The starting design was a nanobody (VHH) directed against the molybdenum cofactor biosynthesis protein MoaE from Methanococcales.

Target sequence: MKVYSNYQEFKDTVERLIDKYKGEMGCYVSITGYVRNYDIVDGKKVPSEGIVVNDMSKEIENILEDALERFDIIDVVVYHNIGCLKVGDIITSIYVFARHRKEAFLACQYIIDEIKKYH

Starting nanobody: EVQLVESGGGLVQPGGSLTLSCAASGSTSTIHGMAWYRQAPGKKRELVAGITVEGVPTYMDSVKGRFTISRDNAKNSVYLQMNSLRAEDTAVYYCAAAEGPIGRFDYWGQGTLVTVSS

Residues are numbered sequentially along each chain, not by an antibody scheme. All structures were computed, and every effect on binding was judged from how a model rated the interface rather than measured.

The nanobody lay across two target loops, Glu49 to Met56 and Ile82 to Cys84. In CDR3, Pro101 and Gly103 formed main-chain hydrogen bonds with target Asn54 and Val52, respectively. Between them, Ile102 rested against target Val53, Tyr118 and His119, while nearby Phe105 bridged target Val52 and Cys84. His32 of CDR1 and Thr52 and Val53 of CDR2 gathered around target Asn54. Further along CDR2, Glu54, Val56 and Thr58 met target Asp55, Ile82 and Cys84 in turn. From the framework, Leu47 also touched target Cys84, and Arg45 formed a salt bridge with target Glu49. This design served as the first lead.

## Design 1: G33S

The CDR1 substitution G33S gave a far poorer predicted binder than the starting design. Binder Gly33 had only grazed target Val52 and Asn54, and the serine variant could not be placed reliably on the target. One possible reading is that even a small side chain crowded the approach to this loop. The substitution was dropped.

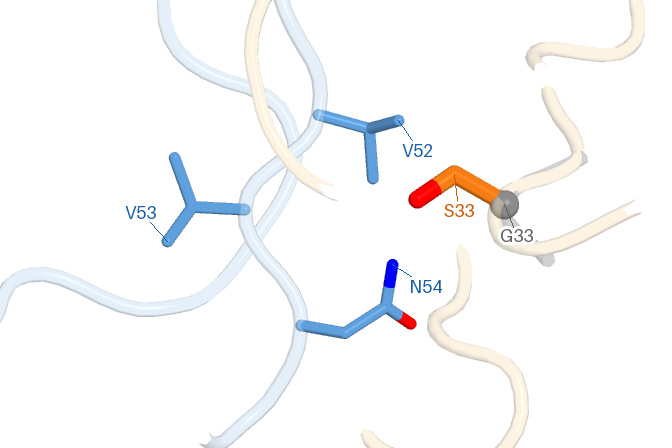
G33S laid onto the earlier design's pose, with the old side chain in gray, the new one in orange, and target Val52, Val53 and Asn54 in blue. Here and below, any dashes link polar atoms that lie close in one sampled model; only those that persist from model to model count as bonds in the text.

## Design 2: T58M

With T58M in CDR2, predicted affinity was lower, and the lead was unchanged. Binder Thr58 had rested on target Cys84 and hydrogen-bonded to its backbone. Methionine is longer and has no hydroxyl, so it may have fitted this short-range contact poorly, although the modelled complex was too uncertain to show this.

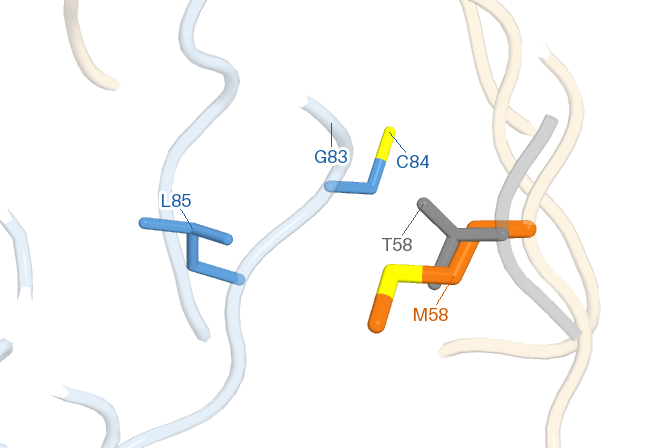
T58M beside target Gly83, Cys84 and Leu85.

## Design 3: G33Y

The G33Y design ranked far worse than the current lead and was set aside. Where binder Gly33 had lightly touched target Val52 and Asn54, tyrosine yielded no dependable binding geometry. Since a small and a large side chain had fared alike, the position probably depended on either the compactness or the backbone freedom of glycine.

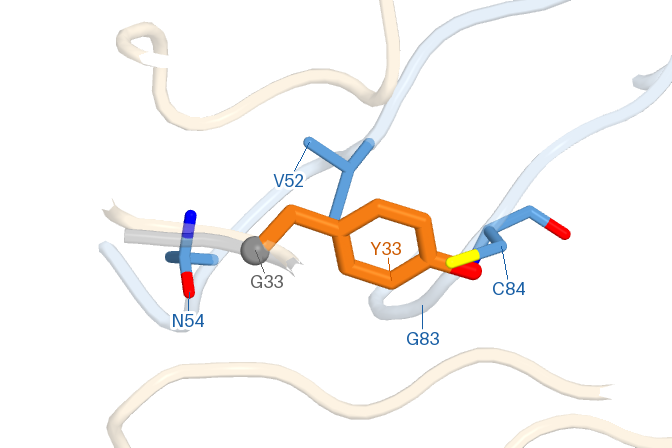
G33Y superimposed on the earlier design's pose, with target Val52, Asn54, Gly83 and Cys84.

## Design 4: V53I/T58S

The CDR2 pair V53I/T58S ranked about level with the current lead and was not adopted. Binder Ile53 kept the backbone hydrogen bond to target Asn54. Ser58, however, lost threonine's bond to target Cys84 and most of its packing, and binder Glu54 lost its bond to target Asp55. New contacts may have compensated: binder Tyr37 hydrogen-bonded to the backbone of target Glu49, while binder Ala98 and Phe105 met target Val52 and Gly50, respectively.

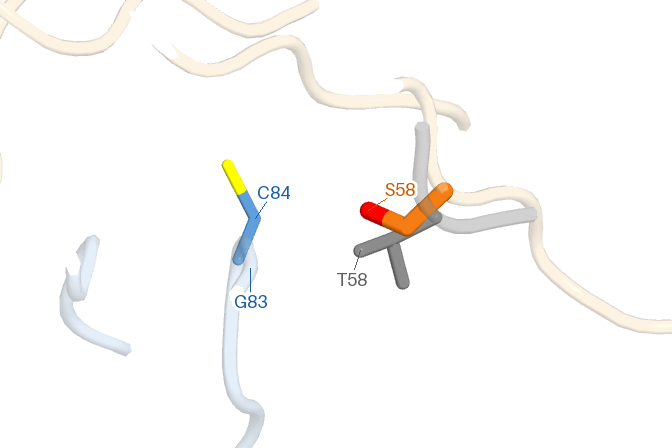
T58S beside target Gly83 and Cys84.

## Design 5: P101I

Predicted affinity was essentially unchanged by P101I in CDR3. Isoleucine preserved proline's backbone hydrogen bonds to target Asn54 and its contact with target Met56. It added packing on target Asn54 and Tyr118, without evident benefit, suggesting that the main chain did most of the work here. Proline was retained.

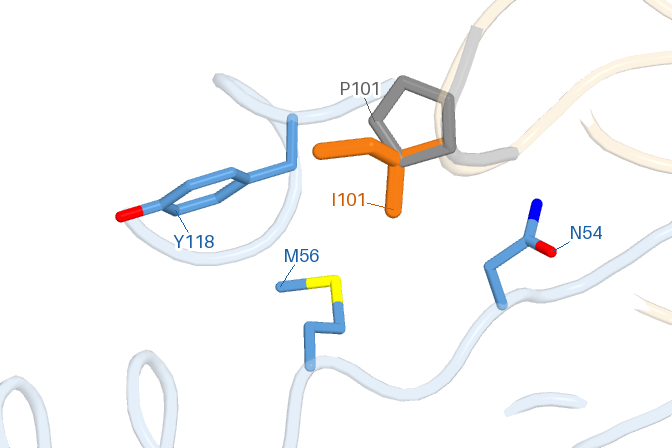
P101I with target Asn54, Met56 and Tyr118.

## Design 6: G50W

G50W, at the start of CDR2, was expected to reduce affinity sharply. Binder Gly50 had made only a glancing contact with target Cys84, and no trustworthy complex emerged with tryptophan. Binder Leu47, Thr58 and Phe105 already surrounded that cysteine, perhaps leaving no room for an indole ring. The lead stood.

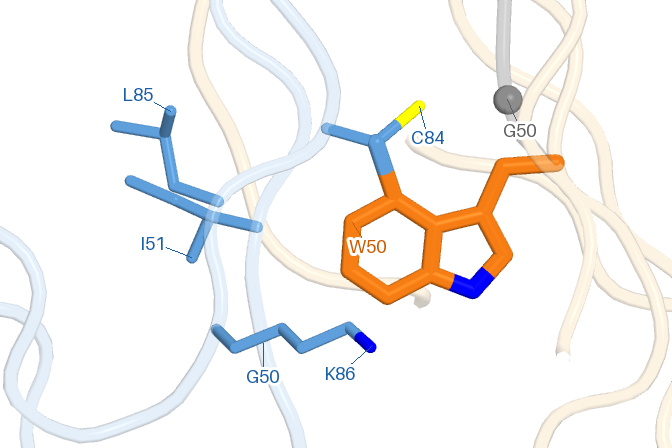
Binder G50W with target Gly50, Ile51, Cys84, Leu85 and Lys86.

## Design 7: G50F

The design carrying G50F was far inferior by the score and was discarded. Its position on the target was uncertain, so nothing could be said about what replaced glycine's slight contact with target Cys84. Phenylalanine is smaller than tryptophan but was presumably still too bulky.

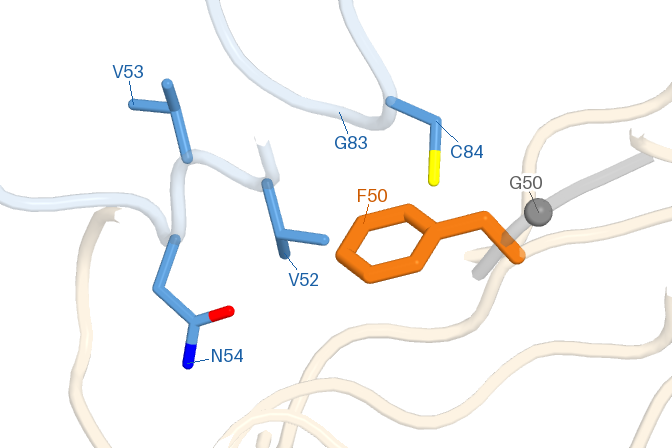
G50F with target Val52, Val53, Asn54, Gly83 and Cys84.

## Design 8: E54Q/D106S

Predicted affinity was higher with E54Q/D106S, and this design became the current lead. Binder Gln54, like the glutamate before it, lay against target Asp55 and hydrogen-bonded to its backbone. Binder position 106 had no persistent target contact as either aspartate or serine. Replacing a carboxylate with a neutral amide may have relieved repulsion from target Asp55, but both substitutions removed a negative charge, and their contributions could not be separated.

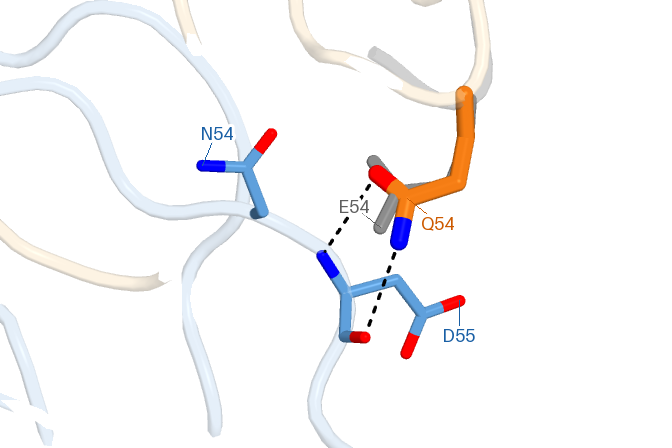
E54Q beside target Asn54 and Asp55.

## Design 9: V53H

Adding V53H to the new lead produced a poorer predicted binder. Binder Val53 had both packed against target Asn54 and bonded to it through the backbone, whereas histidine kept only the bond. The larger, flat imidazole may have sat less comfortably against the asparagine. Valine was kept.

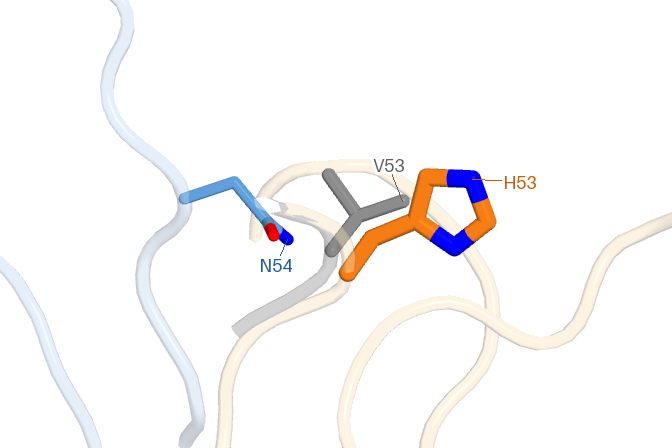
Binder V53H beside target Asn54.

## Design 10: G33L

G33L lowered predicted affinity greatly and was rejected. The light contact of binder Gly33 with target Val52 and Asn54 gave way to a complex that could not be modelled with confidence. An aliphatic side chain thus behaved like the polar and aromatic ones, pointing to a constraint of space or backbone shape rather than polarity.

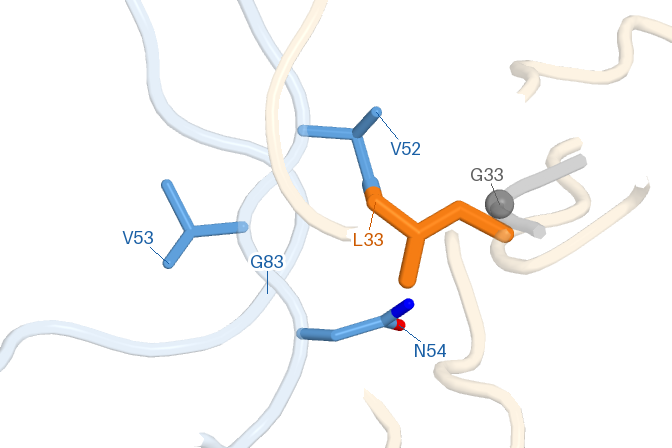
G33L with target Val52, Val53, Asn54 and Gly83.

## Design 11: V53S

The V53S design was comparable to the current lead by the score and did not replace it. Binder Ser53 retained the backbone hydrogen bond to target Asn54 and exchanged valine's packing for a side-chain hydrogen bond to the same residue. A hydroxyl is a natural partner for an amide, and the exchange appeared to be an even one.

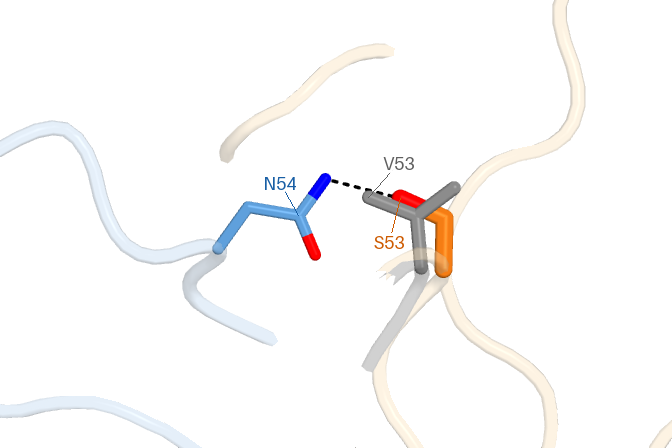
Binder V53S beside target Asn54.

## Design 12: G50Y

With G50Y, the nanobody ranked far worse, leaving the lead in place. Binder Gly50 had just reached target Cys84, while the tyrosine variant found no reliable placement. All three aromatic residues had now behaved alike at this position, consistent with crowding that a hydroxyl could not offset.

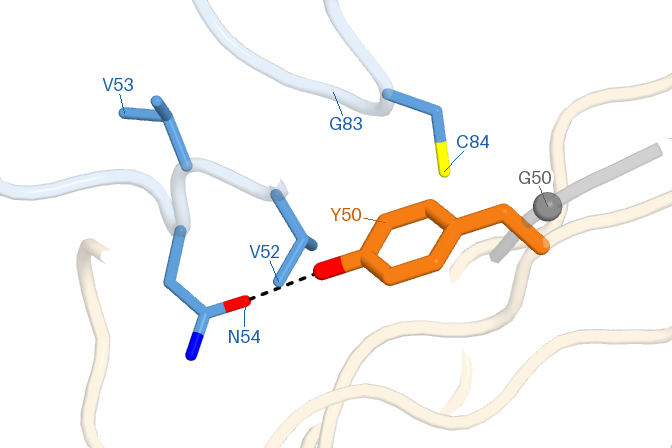
G50Y with target Val52, Val53, Asn54, Gly83 and Cys84.

## Design 13: I102V

The CDR3 substitution I102V was expected to enhance affinity and was carried into the current lead. Valine maintained isoleucine's contacts with target Val53 and His119 but gave up the one with target Tyr118. The contacts alone did not explain the gain. Possibly a branched hydrophobic side chain shorter by one carbon let the loop settle more easily.

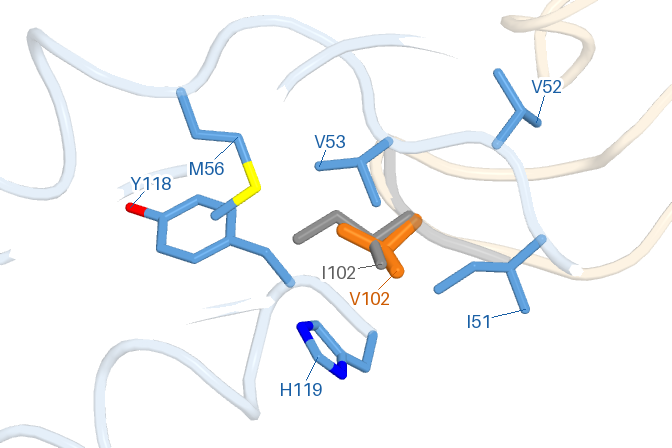
I102V among target Ile51, Val52, Val53, Met56, Tyr118 and His119.

## Design 14: G100R

G100R yielded a far better predicted binder, which took over as the current lead. Binder Gly100 had scarcely touched target Asn54. Arginine reached the target's C-terminal end, hydrogen-bonding to the backbone of Lys117 and lying against His119. Its long, positively charged side chain plausibly suited the exposed carbonyls at the end of a helix.

Other contacts shifted as well. Binder Val102 gained a main-chain hydrogen bond with target Tyr118, and binder Tyr37 bonded to the backbone of target Glu49. Binder His32 traded its packing on target Asn54 for a backbone hydrogen bond.

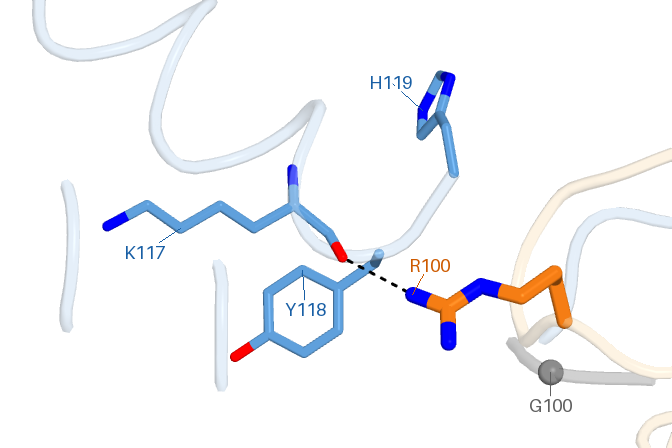
G100R with target Lys117, Tyr118 and His119.

## Design 15: V56Y/G103A

Predicted affinity was much lower for V56Y/G103A, and neither substitution was kept. Binder Tyr56 extended valine's contact with target Ile82 to Gly83, and Ala103 preserved the main-chain bond to target Val52. However, binder Val53, Pro101 and Arg104 lost their packing on target Asn54, Tyr118 and Val41, respectively. Added bulk may have displaced the loops, though either substitution could have been responsible.

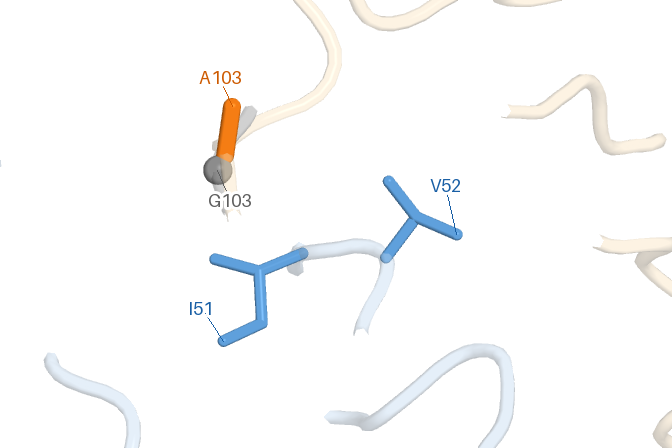
G103A beside target Ile51 and Val52.

## Design 16: T58A/G103L

The combination T58A/G103L ranked far below the current lead and was abandoned. Lacking a hydroxyl, binder Ala58 lost the hydrogen bond to target Cys84 and hardly reached that residue. Leu103 kept the main-chain bond to target Val52 and added packing on target Ile51 and His119. Around target Asn54, binder Thr52 lost its packing, binder Val53 lost its hydrogen bond, and His32 bonded differently. The new packing apparently could not offset these disruptions, which could not be assigned to one substitution.

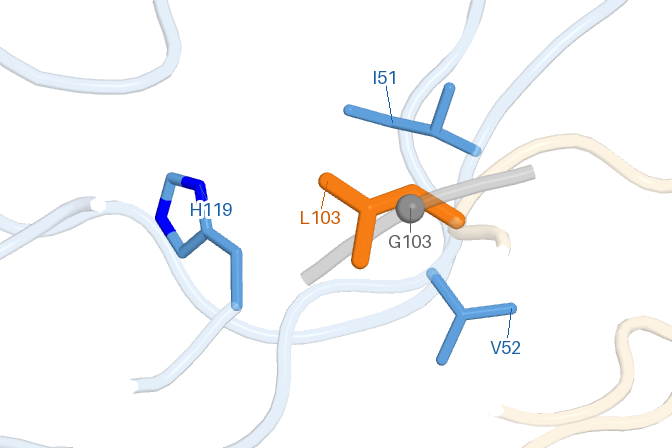
G103L with target Ile51, Val52 and His119.

## Design 17: R100T/V102W

R100T/V102W was inferior by the score, so the lead remained. Binder Thr100 only brushed target Val52, forfeiting arginine's contacts with target Lys117 and His119. Trp102 spread across target Val53, Met56, His80, Ile91, Ile115 and His119 and hydrogen-bonded to the last, but lost the main-chain bond to target Tyr118. Removing the arginine may have been enough to account for the decline, leaving the effect of tryptophan itself unresolved.

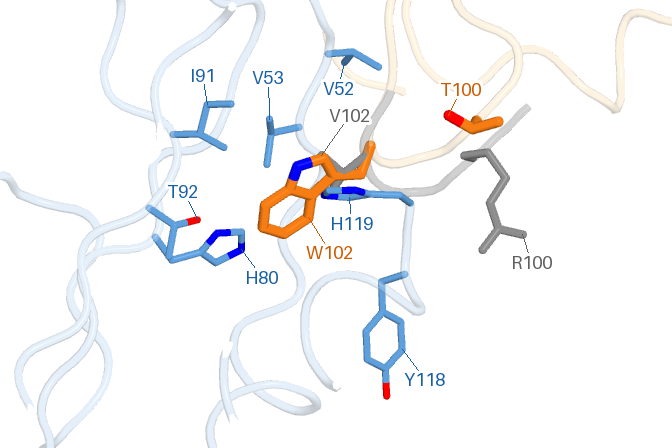
R100T/V102W with target Val52, Val53, His80, Ile91, Thr92, Tyr118 and His119.

## Design 18: H32F

H32F in CDR1 was expected to leave affinity about the same and was not carried forward. Both histidine and phenylalanine hydrogen-bonded to target Asn54 through the binder's backbone, which probably explains why the choice of ring mattered little.

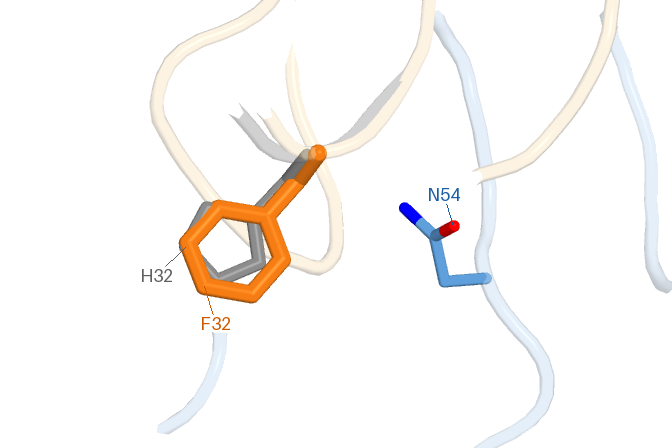
H32F beside target Asn54.

## Design 19: V102A

The V102A design ranked worse than the current lead, and valine was retained. Alanine still touched target Val53 and His119 and kept the main-chain bond to target Tyr118, so no lost partner explained the result. A lone methyl group presumably filled the space less completely.

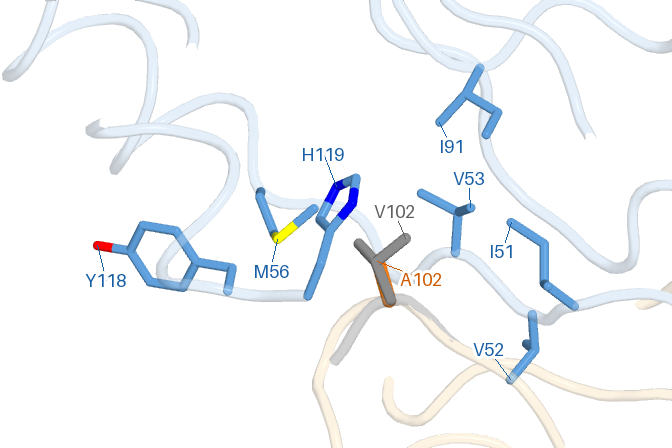
V102A among target Ile51, Val52, Val53, Met56, Ile91, Tyr118 and His119.

## The resulting design and its interface

The best of the series was design 14, which carried E54Q/G100R/I102V/D106S. It ranked far better than the starting design, and its interface was predicted with confidence.

Final nanobody: EVQLVESGGGLVQPGGSLTLSCAASGSTSTIHGMAWYRQAPGKKRELVAGITVQGVPTYMDSVKGRFTISRDNAKNSVYLQMNSLRAEDTAVYYCAAAERPVGRFSYWGQGTLVTVSS

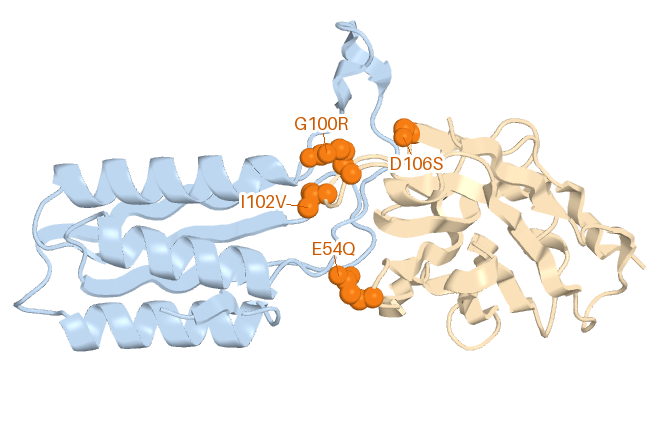
The whole final complex, with the target in pale blue, the binder in pale orange, and the side chains that differ from the start as orange spheres.

The predictions favored a binder that followed the target's Val52 to Asp55 stretch with main-chain hydrogen bonds, from binder positions 32, 53 and 101 to target Asn54 and from 103 to target Val52. The first three allowed some side-chain variation without gain: phenylalanine at 32, serine at 53 and isoleucine at 101. Around this core, binder Leu47, Thr58 and Phe105 enclosed target Cys84, framework Tyr37, Arg45 and Trp108 engaged target Glu49, and binder Arg104 lay on target Asp39 and Val41.

The largest predicted gain came from arginine at binder position 100, long enough to reach the end of the target's C-terminal helix. Position 102 favored a medium-sized hydrophobic residue, with valine ahead of both isoleucine and alanine. A short hydroxyl-bearing side chain appeared to suit position 58, and neutral residues at 54 and 106 were jointly preferred to acidic ones.

The predictions argued most strongly against replacing binder Gly33, even with serine, and against aromatic residues in place of binder Gly50. They also disfavored histidine at 53 and methionine at 58. Glycine remained the safer choice at 103, although its replacements were tested only alongside other substitutions. Overall, the models favored close backbone contact and well-fitted side chains over added bulk in the middle of the interface.